Client: Here is the target, a phage gp6-like head-tail connector protein from a Candidatus Bathyarchaeota archaeon: MVQVTVDRVRSKLNLTADDIPDSTVEAHIGDAAAWLTGEIGSTLNPEDCTEEERLAIEQLAAVYCYLTVTGTEATGYSVALTGLSFSGPAEKVAQIEFLRDQVLSFVKRRKHSDSGILSLEGK

And here is the starting nanobody: QVQLVESGGGLVQPGRSLRLSCAASGYTSSFQIMAWYRQAPGKQRELVASIFSDGRTYYADSVKGRFTISRDNGKNTVYLQMNSLKPEDTAVYYCNVDLSDYWGQGTQVTVSS

Predicted starting complex, target first:
């Protein structure tokens, strides 16, 4: 079991403490874990999780950090991740879209595994 | 678990060219993003170029027009063609896949007159 850290979240996008303070990153980690918990129906603990769960929480927390750094309000977490739009330099936007897509893929795998109804090939 | 092996660095004069290679192994057969980063002494690691599995490429402004990233998906290998090298390109170059935490030893590029 592993844990999510502020430094690991920042490093996903090459962010520094000057870009975003520790307390804000910690809040985003909490929000990411809570969102994922709600989506998959099982509790994800950022302080004690599997490596796959840590990666998903880190990736989603990094998406939230990017929204903060670019001045986008993060109040729309009830909006599907596919509805988020990102602004900024093209390489950063592409990285964020990748992270979002990885999170969505994780959610689909966990829902499919739990439900037993859908297969990845059927999607 | 991913292993990354960078190669192709060296000492060159300004205006010359180098080609870097990085082989990725220990994961499944494809990565969505392959990228080159560099780190100069006392500086943070920075993104140099990235290439996506669909062919999209991105470059840092400081290297745009001089560097070209490419990939061979069959070999899980990413390349960086570096033309018109400048002293400010001096750094250890690292490759990365899928924005992962796995890093290799890197390959030193030194541009000095």
């Amino acid at each position: 079991m592993v844990q999510v850290t502020v430094d690991r979240v920042r490093s996903k996008l090459n962010l520094t403490a000057d870009d975003i303070p520790d307390s804000t990153v910690e809040a985003h980690i909490g929000d990411a874990a809570a969102w994922l918990t709600g989506e998959i129906g099982s509790t994800l603990n950022p302080e004690d999780c599997t490596e796959e769960e840590r990666l998903a929480i880190e990736q989603l927390a990094a998406v939230y950090c990017y929204l903060t750094v670019t001045g986008t309000e993060a109040t729309g977490y009830s909006v599907a991740l596919t509805g988020l739009s990102f602004s900024g330099p093209a390489e950063k936007v592409a990285q964020i879209e990748f992270l979002r897509d990885q999170v969505l893929s994780f959610v689909k795998r966990r829902k499919h595994s739990d439900s037993g109804i859908l297969s990845l090939e059927g999607k | 678990q991913v292993q990354l092996v960078e190669s192709g660095g060296g000492l060159v004069q300004p205006g010359r060219s180098l080609r870097l290679s990085c082989a990725a192994s220990g994961y499944t057969s494809s990565f969505q993003i392959m990228a080159w980063y560099r780190q100069a002494p006392g500086k943070q690691r920075e993104l140099v170029a990235s290439i996506f599995s669909d062919g999209r490429t991105y470059y840092a402004d400081s290297v745009k027009g001089r560097f070209t990233i490419s990939r061979d998906n069959g070999k899980n290998t990413v390349y960086l063609q570096m033309n018109s090298l400048k002293p400010e390109d001096t750094a250890v170059y690292y490759c990365n896949v899928d924005l992962s935490d796995y890093w290799g030893q890197g390959t030193q590029v030194t541009v000095s007159s």

How does it sit?

Consultant: Nothing here has been made or tested; structures and binding effects are all computed. Numbering runs sequentially along each chain. Binder Q32, I33 and D98 gather around target F98, and binder L99 lies against target Q95, F98 and L99. Binder L47, F52 and Y58 cover target A90, E91 and A94 between them. Backbone hydrogen bonds join binder R45 to target N14 and binder L99 to target K12, while binder D101 forms salt bridges with target R8 and K12.

Client: For round one, evaluate Q32I, F52I and D98I together.

Consultant: Predicted affinity falls sharply. Binder Q32 and D98 originally touch target F98, and binder F52 touches target A94. With three isoleucines, no reliable pose emerges, and no single swap can be blamed.

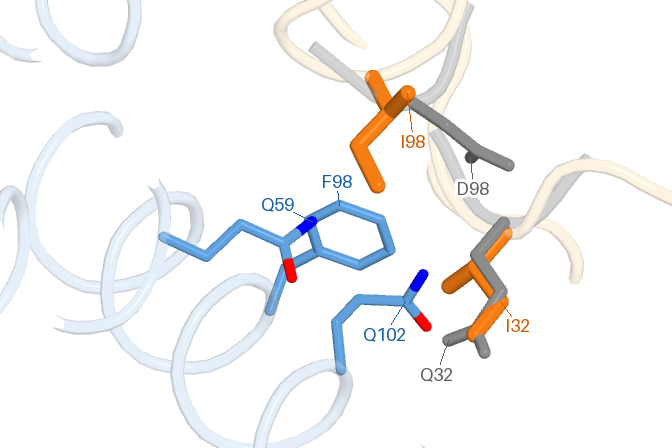
Binder D98I and Q32I near target Q59, F98 and Q102, with old side chains gray, new ones orange and target residues blue. The close-ups each come from a single predicted structure, whose polar contacts are dashed; only those that persist from model to model count as bonds in the text.

Client: Would I33F be worth keeping?

Consultant: No, predicted binding declines steeply. Binder I33 rests against target F98, whereas the variant finds no dependable placement. A rigid ring may be too bulky here.

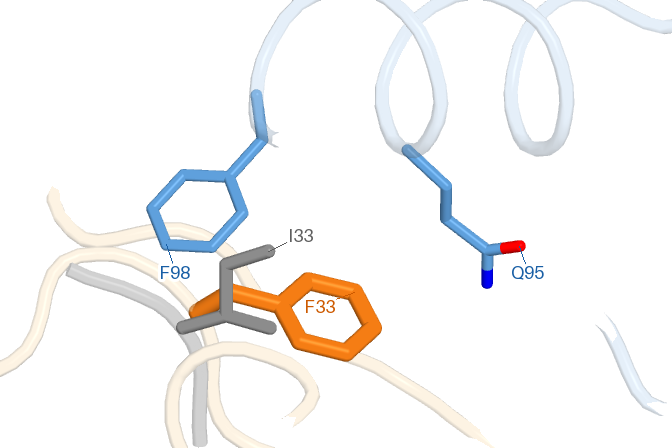
Binder I33F with target Q95 and F98.

Client: What does S100G do to affinity?

Consultant: It raises it in the model, so this becomes the best design so far. The serine only grazes target K12, and glycine makes no lasting contact. Binder D101 trades its salt bridge to target R8 for one to target R54, and binder L99 loses its hydrogen bond to target K12. Glycine's flexibility may let CDR3 settle differently.

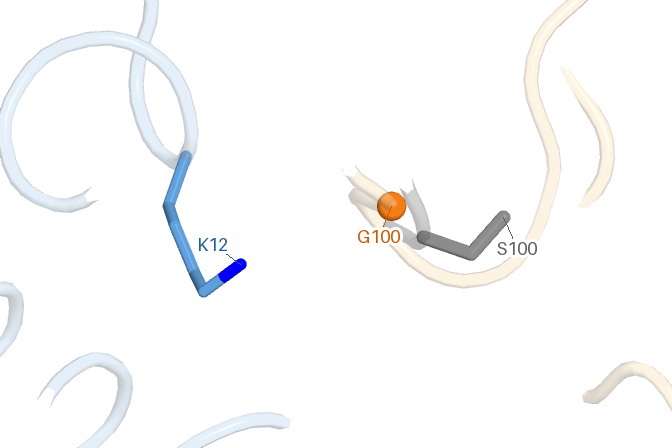
Binder S100G with target K12.

Client: Might Y58V bind more poorly?

Consultant: Yes, much poorer binding is expected. The tyrosine covers target A90, E91 and A94, and with valine the docking becomes uncertain. This design may depend on the ring's broad surface.

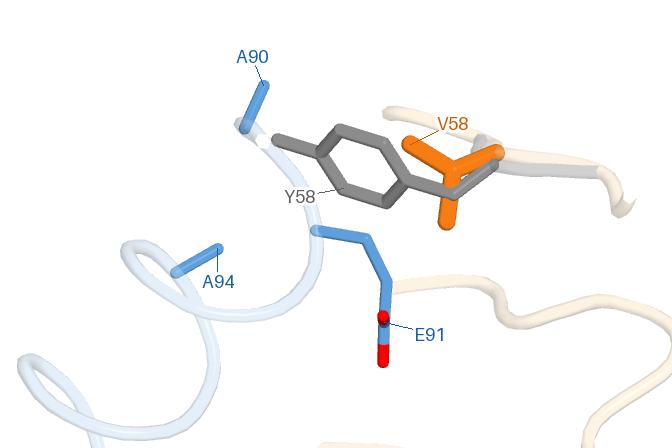
Binder Y58V with target A90, E91 and A94.

Client: Evaluate F52L.

Consultant: Computed affinity drops heavily, and no convincing pose remains. Leucine is still hydrophobic, but perhaps cannot reproduce the flat ring's fit against target A94.

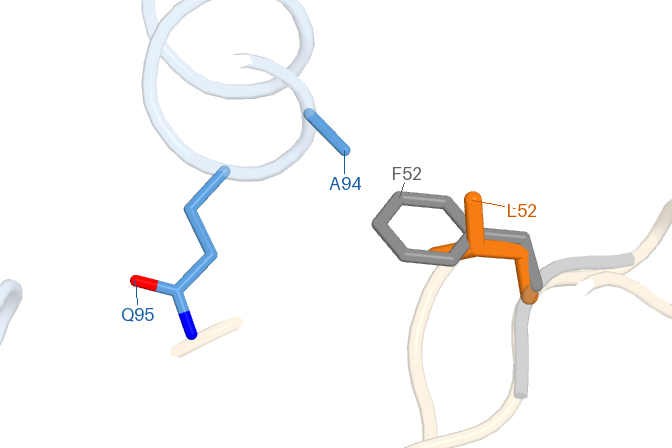
Binder F52L with target A94 and Q95.

Client: Would D101E be worth adopting?

Consultant: No, modelled binding is far weaker. The aspartate pairs with target K12 and R54, despite the like charge of target E58 nearby. Glutamate keeps the charge but yields no reliable pose, so its extra length may fit poorly in this setting.

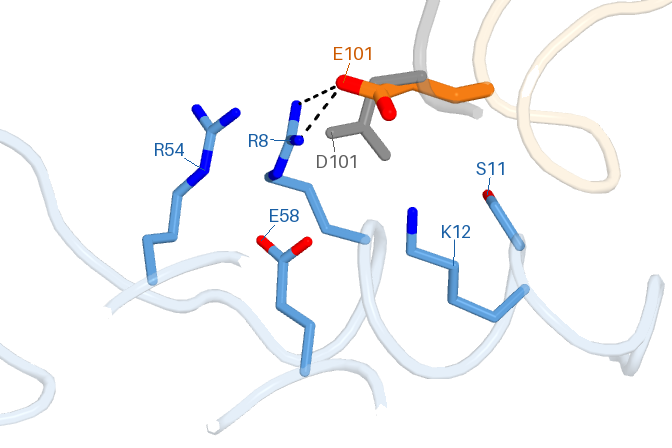
Binder D101E with target R8, K12, R54 and E58.

Client: What do F52R, Y58A and L99G do?

Consultant: They greatly lower predicted affinity, leaving the placement unresolved. Together they remove both rings on target A94 and the leucine against target Q95, F98 and L99, probably sacrificing too much nonpolar contact.

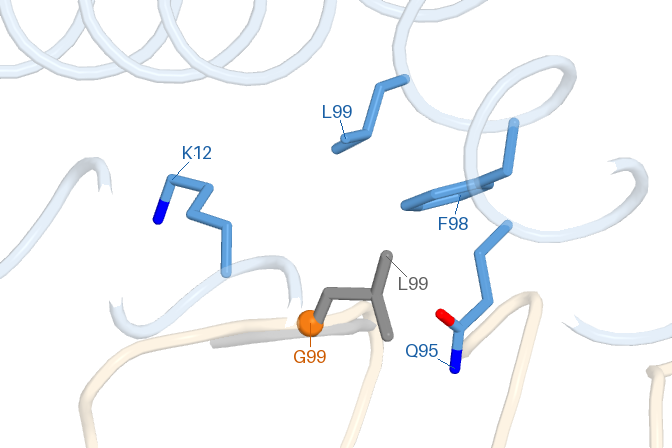
Binder L99G with target K12, Q95, F98 and L99.

Client: Might I33M, Y58E and L99Y weaken binding?

Consultant: Yes, a large loss is predicted, with no trustworthy pose. Two aliphatic contacts with target F98 change, and an acid replaces the ring beside target E91. Crowding or repulsion could be responsible, but the swaps cannot be separated.

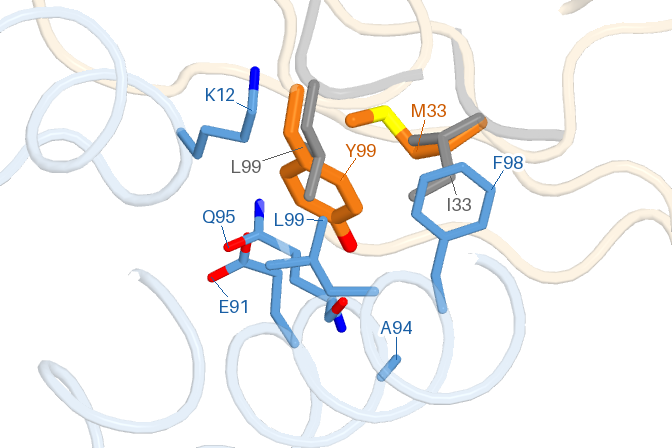
Binder L99Y and I33M with target A94, Q95, F98 and L99.

Client: Evaluate I33L, S50N and D101E together.

Consultant: Predicted affinity increases, and all three join S100G in the best design so far. Binder L33 keeps the contact with target F98. Where serine barely reaches target E91, binder N50 hydrogen-bonds to that residue's backbone and to target Q95. Binder E101 pairs with target R8 instead of K12 and R54, and no longer sits close to target E58.

Binder Y37 also gains a hydrogen bond to target Q95, binder L47 packs against that glutamine, and binder F52 reaches target F98. D101E alone fares badly, so its companions evidently matter, though neither is isolated.

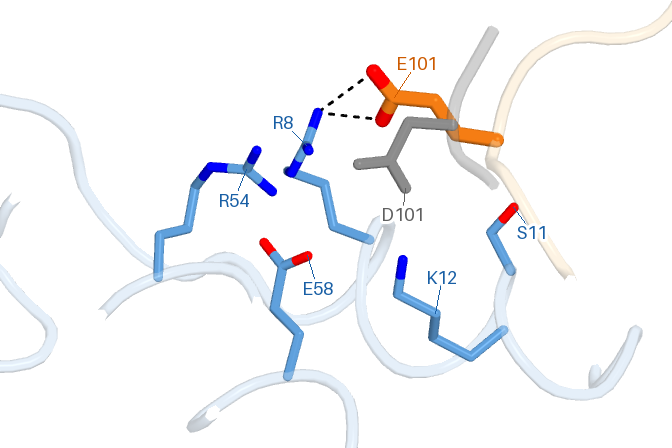
Binder D101E with target R8, K12, R54 and E58.

Client: Would Q32V, Y58G and L99E be worth keeping?

Consultant: No, predicted binding deteriorates badly, and no clear pose survives. The contacts of binder Q32 with target F98 and binder Y58 with target A90, E91 and A94 are both altered. Putting a charge against target F98 and L99 is plausibly costly too.

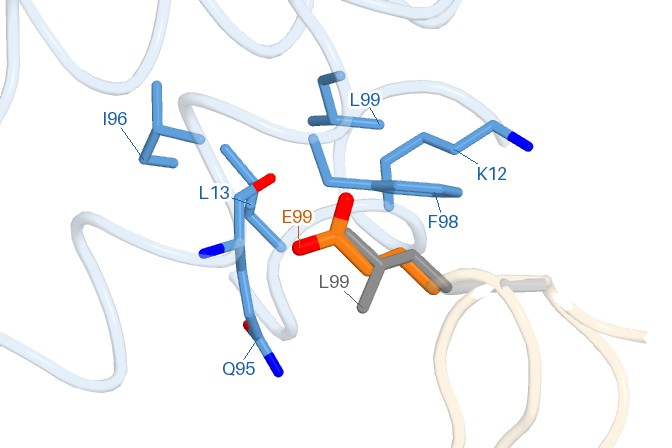
Binder L99E with target Q95, F98 and L99.

Client: What does D98M do?

Consultant: It lowers computed affinity sharply. The aspartate touches target F98, yet methionine, seemingly a natural partner for that ring, gives no dependable pose. The contacts don't explain why.

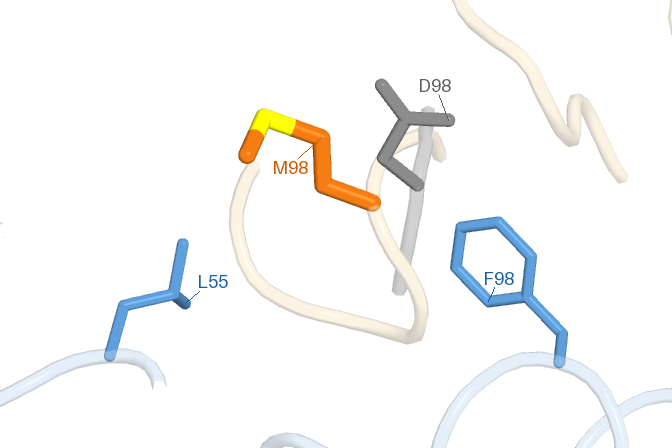
Binder D98M with target L55 and F98.

Client: Might F52W bind more poorly?

Consultant: Yes, far more poorly in the prediction. Tryptophan keeps phenylalanine's contacts with target A94 and F98 and adds target Q95, but the pose shifts. Binder L33 leaves target F98, and the hydrogen bonds from binder Y37 to target Q95 and binder R45 to target N14 break. The larger ring seems to gain contact at its neighbors' expense.

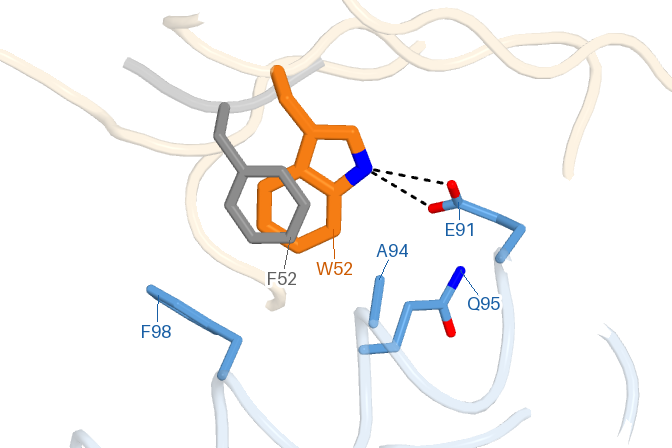
Binder F52W with target A94, Q95 and F98.

Client: Evaluate E101K.

Consultant: Predicted affinity plunges, and the docking is unresolved. Lysine replaces the acid paired with target R8, probably turning attraction into repulsion.

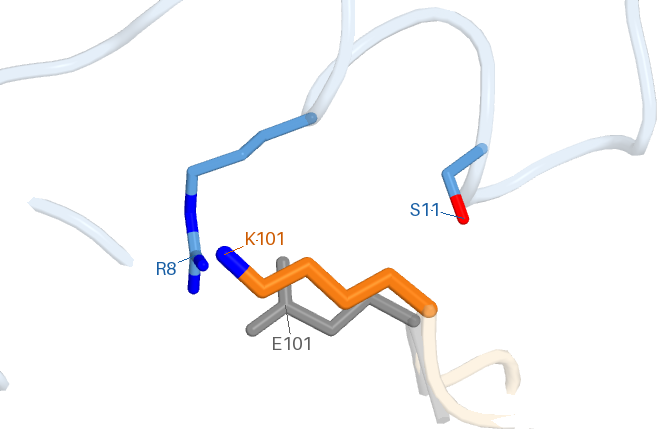
Binder E101K with target R8 and S11.

Client: Would N50S, S53N and E101D be worth adopting?

Consultant: No, modelled binding declines greatly. Binder S50 lacks the asparagine's hydrogen bonds to target E91 and Q95, and binder R45 loses one to target N14. Binder position 53 makes no steady contact either way. Binder D101 still pairs with target R8 but lies near target E58. Lost bonds and repulsion may both contribute.

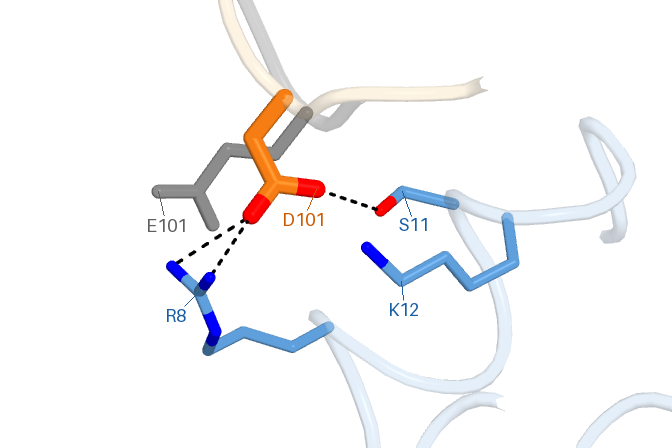
Binder E101D with target R8, S11 and K12.

Client: What does Y58V do on the current background?

Consultant: It raises predicted affinity and is carried into the best design so far. Valine touches target A90, E91 and A94, as tyrosine does. Binder A60 gains contact with target E91, while binder D98 leaves target F98. The same swap is very damaging in round four, so the round-nine changes apparently anchor the binder well enough for a smaller residue to suit.

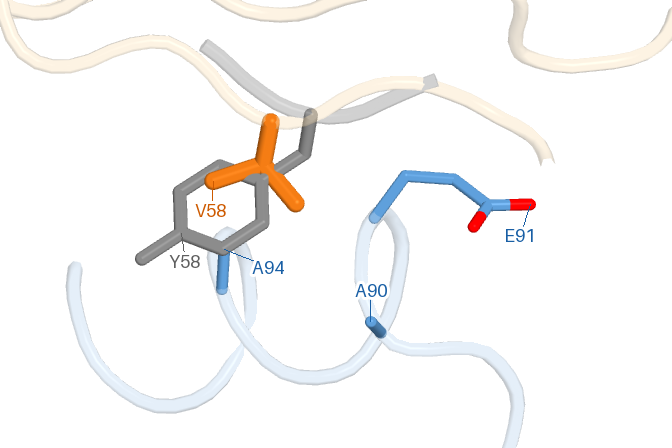
Binder Y58V with target A90, E91 and A94.

Client: Might F52V bind more poorly?

Consultant: Yes, poorer binding is expected. Phenylalanine spans target A94 and F98, while valine holds neither, presumably because it is too short.

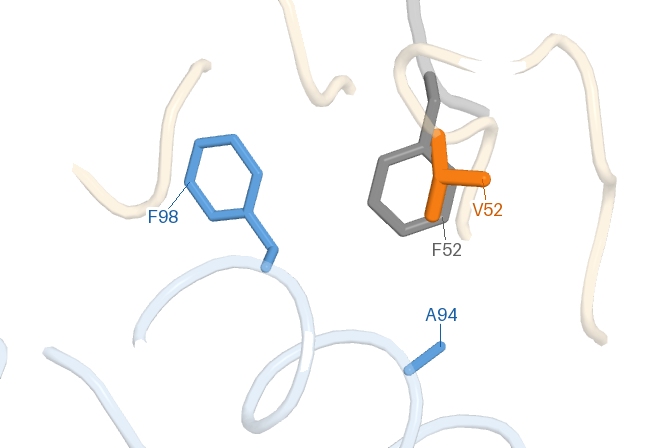
Binder F52V with target A94 and F98.

Client: Evaluate N50S, V58Y and E101D together.

Consultant: Computed affinity falls a long way, with no reliable pose. These reversions remove the amide bonded to target E91 and Q95, restore the ring by target A90, and shorten the acid paired with target R8. They retain I33L, suggesting that swap cannot deliver round nine's gain by itself.

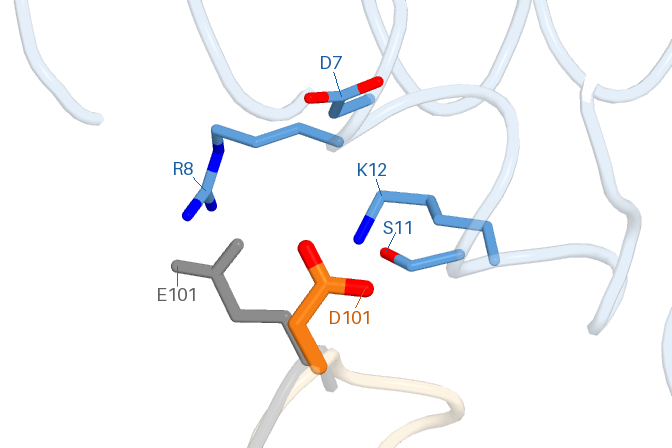
Binder E101D with target R8, S11 and K12.

Client: Would R56V be worth keeping?

Consultant: No, predicted binding is much worse. The arginine only brushes target A94, valine makes no steady contact, and binder Y37 loses its packing against target N14. These small changes don't account for so large a drop.

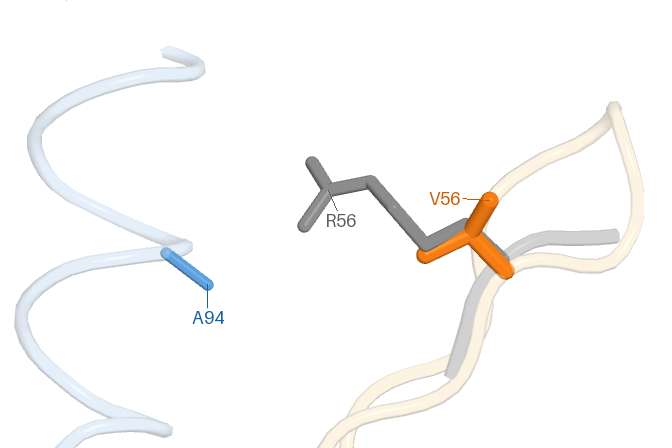
Binder R56V with target A94.

Client: Which design comes out best overall?

Consultant: The one from round fifteen, carrying I33L, S50N, Y58V, S100G and D101E. It is predicted to bind far better than the start, with a confidently modelled interface: QVQLVESGGGLVQPGRSLRLSCAASGYTSSFQLMAWYRQAPGKQRELVANIFSDGRTVYADSVKGRFTISRDNGKNTVYLQMNSLKPEDTAVYYCNVDLGEYWGQGTQVTVSS

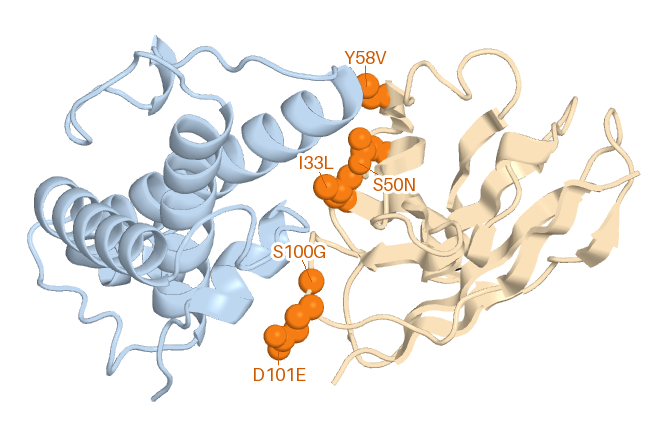
The final complex, with the target pale blue, the binder pale orange and side chains that differ from the start as orange spheres.

Client: So what does this target want from a binder?

Consultant: The predictions favor closely fitted packing along the target helix from A90 to L99. On the binder, that means leucines at 33 and 99 and glutamine at 32 around target F98, phenylalanine at 52 across target A94 and F98, and L47 and A60 against target E91. Valine suits binder position 58, but only with the round-nine swaps in place.

They also favor polar anchors: binder N50 bonding to target Q95 and the backbone of target E91, binder Y37 to target Q95, and binder R45 to target N14. Flexible glycine suits binder position 100, and glutamate at 101 pairs with target R8 when accompanied by binder L33 and N50.

On the binder, they argue against phenylalanine at 33, smaller or larger replacements at 52, valine at 56, methionine at 98 and a positive charge at 101.